# Reshaping a nanobody's interface with an S26 peptidase domain

The starting design is a 115-residue nanobody (VHH) that sits across strands, loops and a short helix of its target, a peptidase S26 domain-containing protein from an Actinomycetes bacterium.

Target sequence: MLVRALAVLLRPVVRRIEVVGVSMIPTYRPGEYVWAVRRWRPLRASVVVIVPLPEDRSREIMKRVETVTDQGVWLVGDNAQASTDSRSFGVVPIGAIRWLAYPQRLAIPNPA

Starting nanobody: QVQLQESGGGLVQAGGSLRLSCAASGSISSSAIITWYRQAPGKQREWVATMLTPDKILYASSVEGRFTLSRDNAKNTVYLQMNSLKPEDTAVYYCNLFQDGVWYWGQGTQVTVSS

Predicted structure:
């Protein structure tokens, strides 16, 4: 009971999600699970985030911060050829980025 | 509150150059995000280039090394220098500005590259 009650109380700040799609290959693969942790610190380049898709907020996407600007954040998928990201929907407001993905991983260059 | 007008398009032979301009009717913030898109007939709009900051400009792989995005703050104007043009660069080119939470779009300028 106590462990389940604590888990319920922590859902607003921590939750487990399944990676869907190929936009973060090879760094994150479809079917693996990551933790979404509520953002508690400023964003910086290379950080992996989970945000609502701007055009369909019922869906979430996982992307890497390319650049933080005064106007918002430029997000990219690690798999550039198979990612719908800021190249399609532009910058994302900083306030919309409420979740960090864990474990955080460095981008893995695609093999030549 | 800001209106954008593209100009500088036209017909050019393959291998040629054009410079597109995007003039703003109002002030362009120094932190504004400036993007060029293009759309060929029957195709979806394609991202071309984005100036995220004055020192951080991103290009689509299909145009990198050939196109250069710049701005002239005194004239409230953005430029896209297009060199080594190819027939596949044929499209309507749109200027896009994001500042202070608002998106602004131009009406587009036609670029036609003949082989």
């Amino acid at each position: 009971m106590l462990v389940r009650a604590l888990a319920v109380l922590l859902r607003p700040v921590v939750r487990r999600i399944e990676v869907v799609g190929v936009s973060m290959i090879p760094t994150y693969r479809p079917g693996e699970y990551v933790w979404a942790v509520r953002r508690w610190r400023p964003l910086r380049a290379s950080v992996v985030v989970i945000v609502p898709l701007p055009e369909d907020r019922s869906r979430e996407i996982m992307k890497r911060v390319e650049t933080v600007t005064d106007q918002g954040v430029w997000l990219v998928g690690d798999n550039a050829q198979a990612s719908t990201d800021s190249r399609s929907f532009g910058v994302v407001p900083i306030g919309a980025i409420r979740w960090l993905a864990y474990p955080q991983r460095l981008a893995i260059p695609n093999p030549a | 509150q800001v209106q954008l007008q593209e100009s500088g398009g036209g017909l050019v032979q393959a291998g040629g150059s054009l410079r597109l301009s995007c003039a703003a009717s109002g002030s362009i913030s120094s932190s504004a995000i400036i993007t060029w898109y293009r759309q060929a007939p029957g195709k979806q709009r394609e991202w071309v280039a984005t100036m995220l900051t004055p020192d951080k400009i991103l290009y689509a792989s299909s145009v990198e090394g050939r196109f250069t995005l710049s701005r002239d703050n005194a004239k409230n104007t953005v430029y896209l220098q297009m060199n080594s043009l190819k027939p596949e660069d044929t499209a309507v080119y749109y200027c896009n500005l994001f500042q202070d939470g608002v998106w602004y779009w131009g009406q587009g300028t036609q670029v036609t590259v003949s082989s």

Numbering runs sequentially along each chain and follows no antibody scheme. The nanobody's CDR2 covers the target's strand residues Glu66, Thr67, Thr69 and Trp74. CDR1 and CDR3 meet the target loops around Gln71 and Val91, while framework Trp47 leans on the target's helical Arg87.

Every structure and binding effect here is a computed prediction, with nothing measured. Each trial makes replacements in the current lead, meaning the best nanobody so far, and is compared with it.

## Trial 1: p.Ser31Phe and p.Asp100Glu

In CDR1, Ser31 touches target Asp70 and hydrogen-bonds to Gln71, with which CDR3's Asp100 makes a backbone hydrogen bond. Per the model, binding after these replacements moves downward, so the starting design stays.

Glu100 keeps the backbone bond, but Phe31 retains only the Asp70 contact. Losing the hydrogen bond at position 31 is a plausible cause, though the two replacements are not separated.

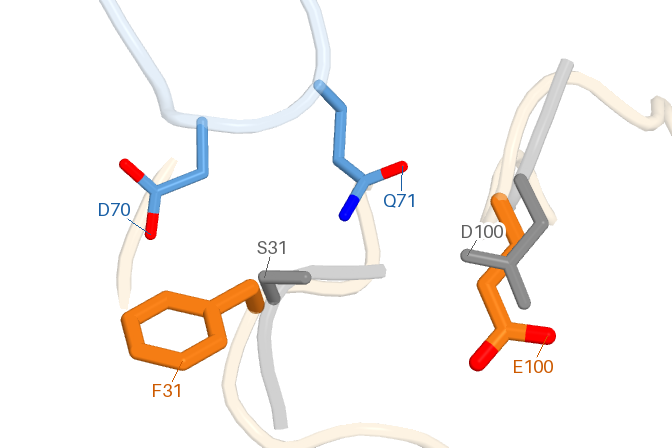
Replacements p.Ser31Phe and p.Asp100Glu beside target Asp70 and Gln71, with old side chains gray, new ones orange and target residues blue. In every panel, a dashed line is a polar contact in that particular model; the text goes by what most predictions agree on, which may be fewer bonds.

## Trial 2: p.Leu58Trp

Leu58 in CDR2 rests against target Glu66 and Trp74. Carrying tryptophan here, the nanobody is probably a much weaker binder than the current lead.

The variant has no reliable bound arrangement and is dropped. The indole may be too bulky for a space that leucine fits.

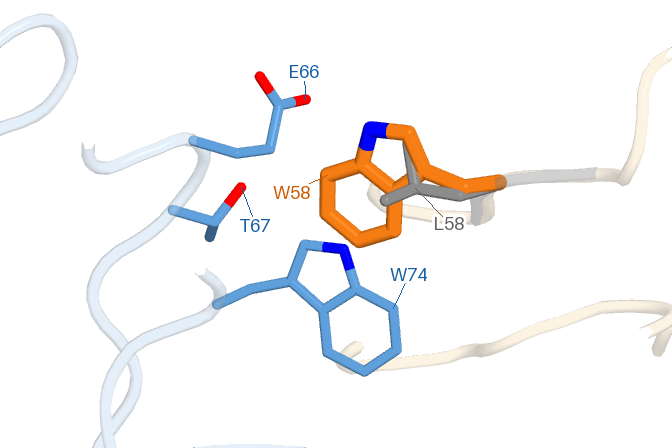
The p.Leu58Trp variant laid onto the earlier design's pose, near target Glu66, Thr67 and Trp74.

## Trial 3: p.Thr50Ser and p.Leu58Thr

CDR2's Thr50 and Leu58 both touch target Trp74, and Leu58 also meets Glu66. For this pair, predicted binding is far lower, and neither is kept.

The model cannot place the nanobody with confidence. Both replacements remove nonpolar surface, which may leave Trp74 poorly covered, but their separate shares are unknown.

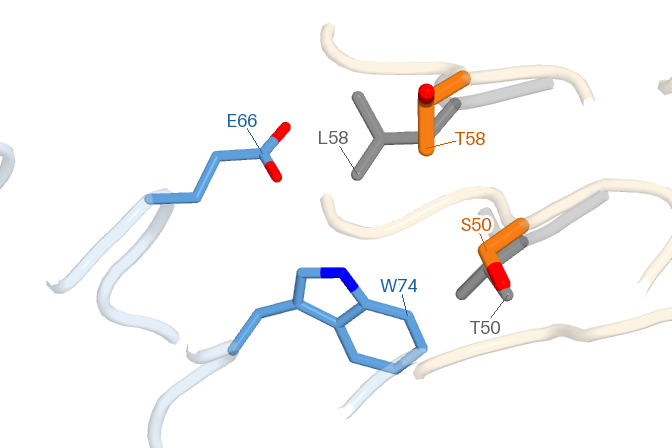
Replacements p.Thr50Ser and p.Leu58Thr with target Glu66 and Trp74.

## Trial 4: p.Ile33Val and p.Lys56Arg

Ile33 in CDR1 lies against target Gln71 and Val91, and Lys56 in CDR2 forms a salt bridge with target Glu66. Modelled binding moves upward with these replacements, making this the current lead.

Val33 and Arg56 keep the same partners, so the contacts do not explain the gain. Arginine's broad guanidinium group may pair better with the carboxylate, but either replacement could be responsible.

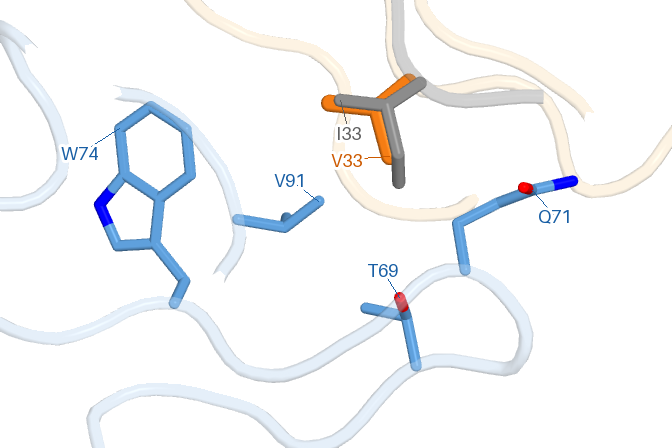
Replacement p.Ile33Val among target Thr69, Gln71, Trp74 and Val91.

## Trial 5: p.Phe98Tyr

Phe98 in CDR3 sets its ring against target Gln71 and Val91. With tyrosine, the nanobody probably binds about as well as the current lead, which stays.

Tyr98 touches the same residues, suggesting that the ring does the work and the hydroxyl adds little.

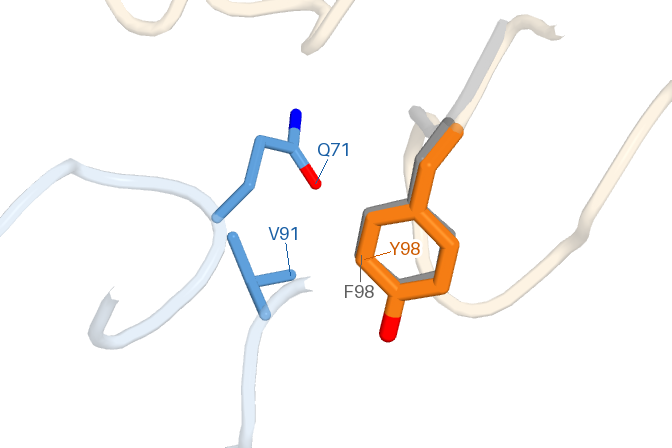
Replacement p.Phe98Tyr against target Gln71 and Val91.

## Trial 6: p.Ser31Thr, p.Pro54Lys and p.Phe98Tyr

The nanobody's Ser31 touches target Asp70 and bonds to Gln71, its Phe98 meets Gln71 and Val91, and its CDR2 Pro54 has no lasting target contact. For these replacements together, computed binding is higher, and all three enter the current lead.

Thr31 and Tyr98 preserve the old contacts, and Lys54 finds no steady partner, leaving the gain unexplained. Since tyrosine alone is neutral, the benefit presumably involves position 31, position 54 or the combination.

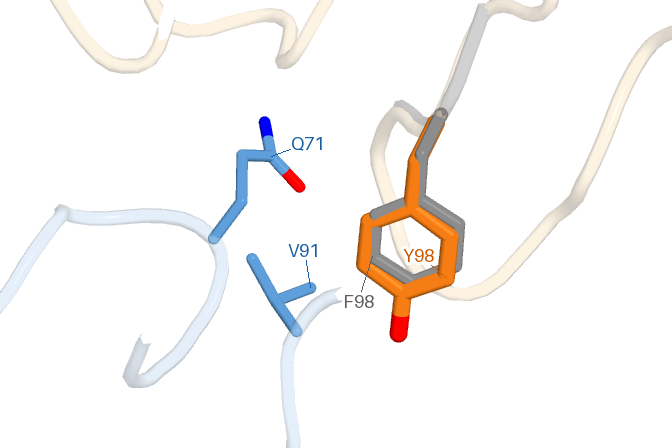
Replacement p.Phe98Tyr in the triple variant, with target Gln71 and Val91.

## Trial 7: p.Thr31Asn and p.Leu58Arg

The nanobody's Thr31 contacts target Asp70 and bonds to Gln71, while its Leu58 lies across Glu66 and Trp74. Per the model, binding moves sharply downward, and the pair is discarded.

Asn31 keeps both interactions and also rests on Gln71. Arg58 forms a salt bridge with target Glu66 and a hydrogen bond to Thr67, but leaves Trp74, and the nanobody's Arg56 loses its own bridge. The arginines may compete for one carboxylate, so the new bonds come at the expense of existing contacts. A cost from Asn31 remains possible.

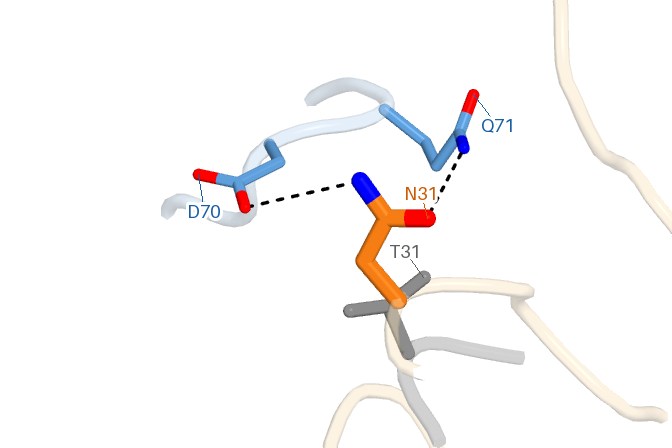
Replacement p.Thr31Asn next to target Asp70 and Gln71.

## Trial 8: p.Leu52Lys

Leu52 in CDR2 nestles among target Thr67, Thr69 and Trp74. Carrying lysine, the nanobody is probably a far weaker binder than the current lead, which stands.

No dependable pose emerges. The threonine methyl groups and the indole likely favor a nonpolar neighbor, and burying a charge among them would be costly.

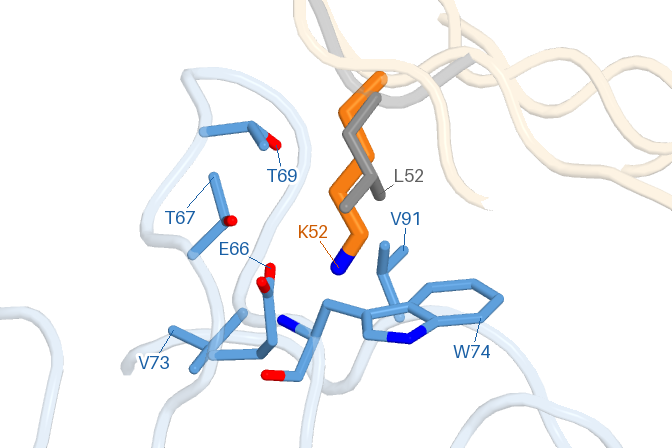
The p.Leu52Lys variant laid onto the earlier design's pose, with target residues including Thr67, Thr69 and Trp74.

## Trial 9: p.Leu52Ala

This replacement trims the same leucine, seated on target Thr67, Thr69 and Trp74, to a methyl group. Predicted binding is much lower, so leucine stays.

The nanobody's placement is again uncertain. Being nonpolar is apparently not enough, as alanine is probably too short to fill the site.

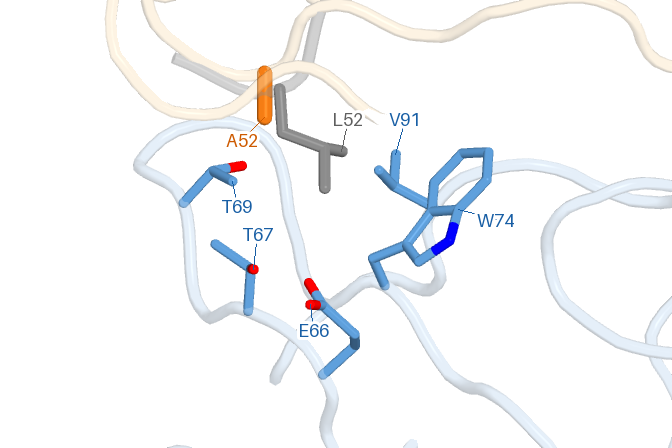
The p.Leu52Ala variant superposed on the earlier design's pose, around target Thr67, Thr69 and Trp74.

## Trial 10: p.Arg56Lys and p.Tyr98Leu

The nanobody's Arg56 pairs with target Glu66, and its Tyr98 covers Gln71 and Val91. Modelled binding after these replacements falls far below that of the current lead, and neither is adopted.

Lys56 keeps the salt bridge and adds a hydrogen bond and packing with target Thr67, while Leu98 loses Val91. Elsewhere on the nanobody, Leu52 gains target Val91, Leu58 leaves Glu66, and Trp103 shifts from Gly90 to Pro93. Because the starting design accommodates Lys56, the missing aromatic ring is the likelier cause, though it is not isolated.

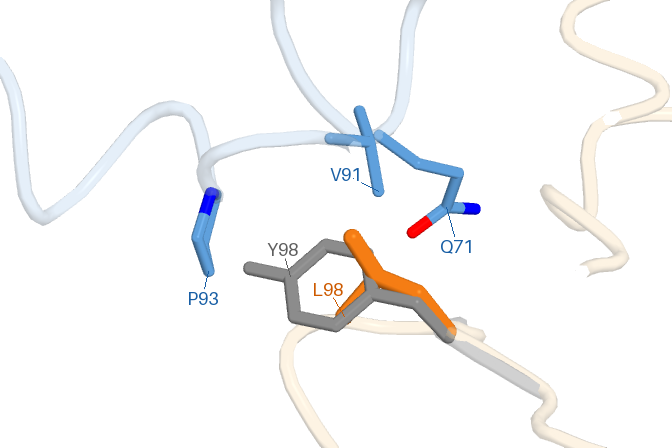
Replacement p.Tyr98Leu near target Gln71, Val91 and Pro93, with the old binder laid onto the new pose.

## Trial 11: p.Val33Ile and p.Thr53Lys

CDR1's Val33 meets target Gln71 and Val91, and CDR2's Thr53 only grazes Thr69. With both replacements, the nanobody probably binds much like the current lead, which is retained.

Both new side chains rest on target Thr69, and Lys53 hydrogen-bonds to the backbone of target Val68. The cost of desolvating and ordering a flexible lysine may offset these additions.

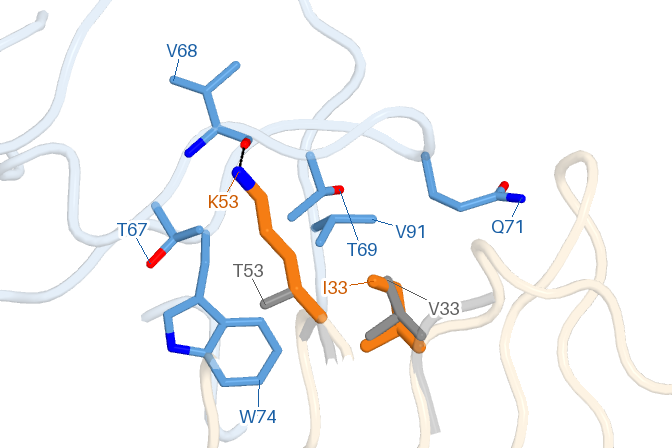
Replacements p.Val33Ile and p.Thr53Lys with target residues including Val68, Thr69, Gln71 and Val91.

## Trial 12: p.Thr50Ala

The nanobody's Thr50 abuts target Trp74. For alanine here, computed binding is roughly steady, and threonine stays.

Ala50 still reaches Trp74, although the nanobody's Leu52 loses target Thr69 and its Leu58 loses Trp74. The hydroxyl thus seems dispensable, as do those individual contacts. This also points toward position 58 in trial 3, though serine need not behave like alanine.

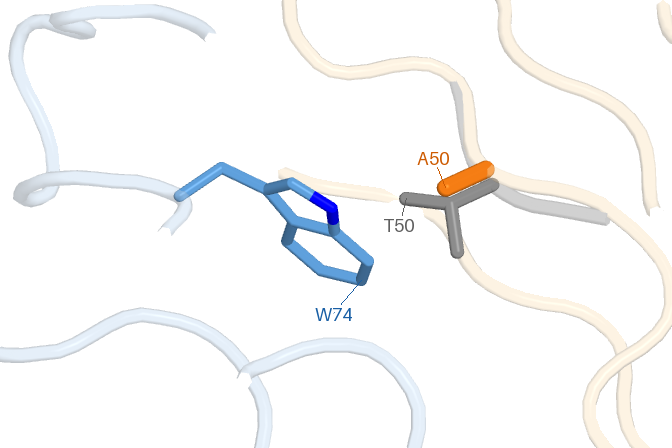
Replacement p.Thr50Ala beside target Trp74.

## Trial 13: p.Leu58Gly

Glycine removes the side chain that the nanobody's Leu58 lays over target Glu66 and Trp74. Per the model, binding drops steeply, and the variant is set aside.

There is no trustworthy pose to inspect. An empty space or a looser backbone could be responsible. Taken with the tryptophan, threonine and arginine variants, this suggests a preference for a medium-sized nonpolar residue.

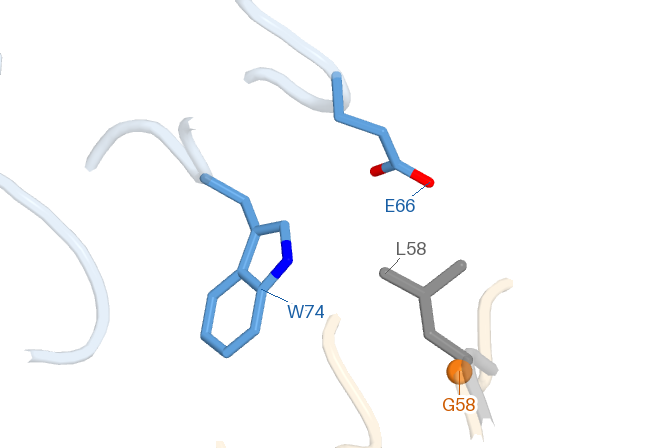
Replacement p.Leu58Gly with target Glu66 and Trp74.

## Trial 14: p.Leu52His

Histidine puts a ring where the nanobody's Leu52 meets target Thr67, Thr69 and Trp74. The result is probably a much weaker binder than the current lead and is not kept.

The model settles on no convincing complex. Histidine has roughly leucine's bulk, so its polarity or flat shape is the likely mismatch.

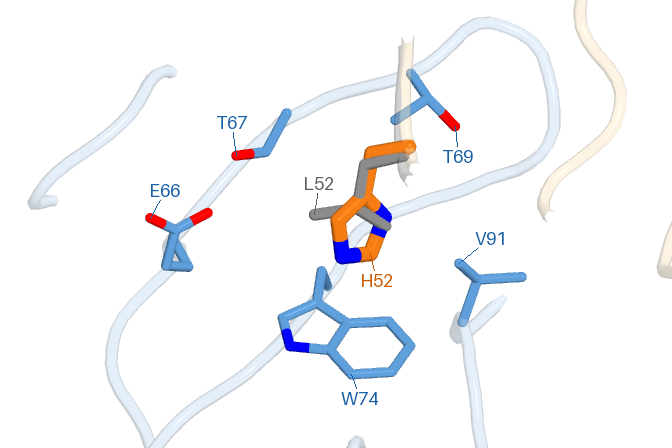
The p.Leu52His variant placed on the earlier design's pose, near target Thr67, Thr69 and Trp74.

## Trial 15: p.Leu52Gly

Here the nanobody gives up the whole side chain facing target Thr67, Thr69 and Trp74. Expected binding is far lower, leaving the current lead unchanged.

The bound position cannot be assigned reliably. As with alanine, lost packing is the likely reason, perhaps compounded by extra flexibility in CDR2.

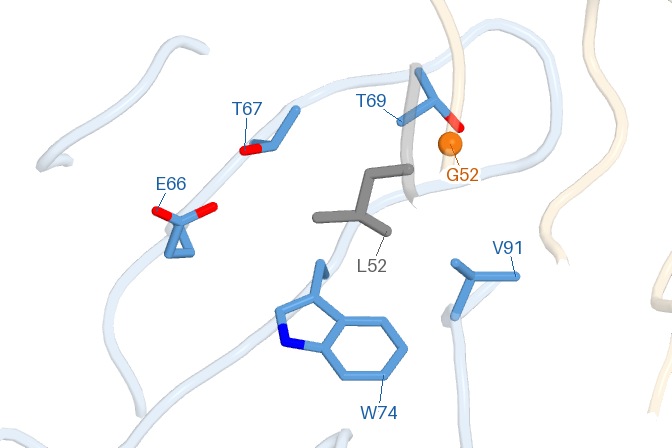
The p.Leu52Gly variant overlaid on the earlier design's pose, facing target Thr67, Thr69 and Trp74.

## Trial 16: p.Trp103Lys

Trp103 in CDR3 leans on Gly90 in a target loop. Modelled binding after this replacement moves upward, and the variant becomes the current lead.

Lys103 trades that contact for a hydrogen bond to the backbone of target Phe89. Carbonyls at the end of a helix often lack partners, so an ammonium group may suit this spot better than a bulky indole.

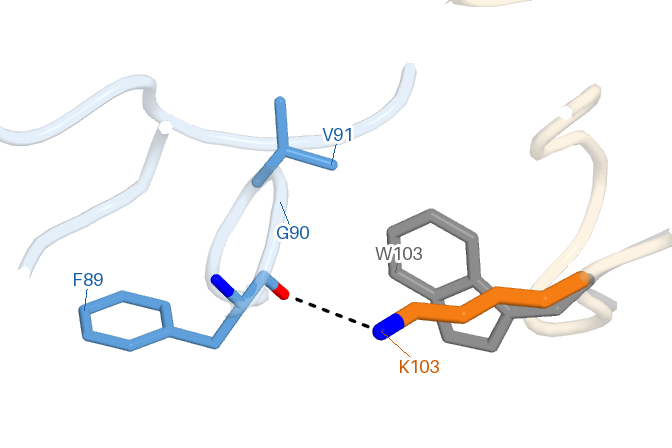
Replacement p.Trp103Lys beside target Phe89, Gly90 and Val91.

## The final design

The best design overall comes from trial 16 and carries p.Ser31Thr, p.Ile33Val, p.Pro54Lys, p.Lys56Arg, p.Phe98Tyr and p.Trp103Lys. It is predicted to bind far better than the starting design, with a confidently modelled interface.

Final nanobody: QVQLQESGGGLVQAGGSLRLSCAASGSISSTAVITWYRQAPGKQREWVATMLTKDRILYASSVEGRFTLSRDNAKNTVYLQMNSLKPEDTAVYYCNLYQDGVKYWGQGTQVTVSS

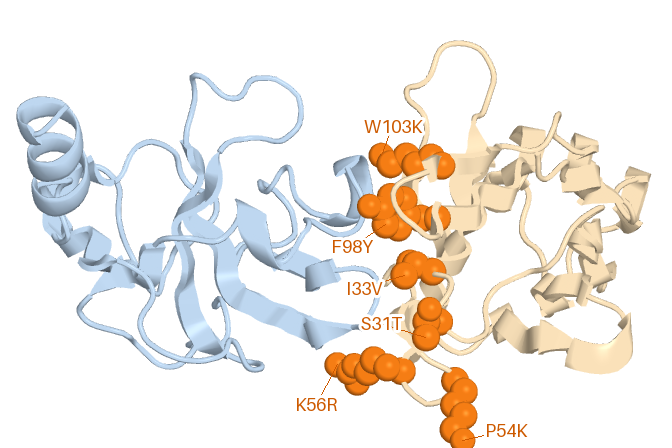
The whole final complex, with the target pale blue, the nanobody pale orange and side chains that differ from the start as orange spheres.

## What this target wants

Above all, the predictions favor leucines at nanobody positions 52 and 58, on the strands around target Trp74. Every variant that shrinks, enlarges or adds polarity to either fares far worse. Nearby position 50 accepts threonine or alanine.

Around that core, the favored design has a positive residue at 56 for target Glu66, a small hydrogen-bonding residue at 31 for Gln71, and a branched nonpolar residue at 33 plus an aromatic ring at 98 for Gln71 and Val91. These preferences rest mostly on combined replacements, whereas the advantage of lysine over tryptophan at 103 is isolated. The nanobody's Asp100 supplies a backbone bond to target Gln71. Its framework Tyr37 bonds to the backbone of target Arg87 and its Trp47 touches Trp74 and Arg87, though neither framework position is tested.

The predictions argue against disturbing the leucines and, less firmly, against removing the ring at 98, putting a bulky nonpolar group at 31, or adding a charge that competes for target Glu66.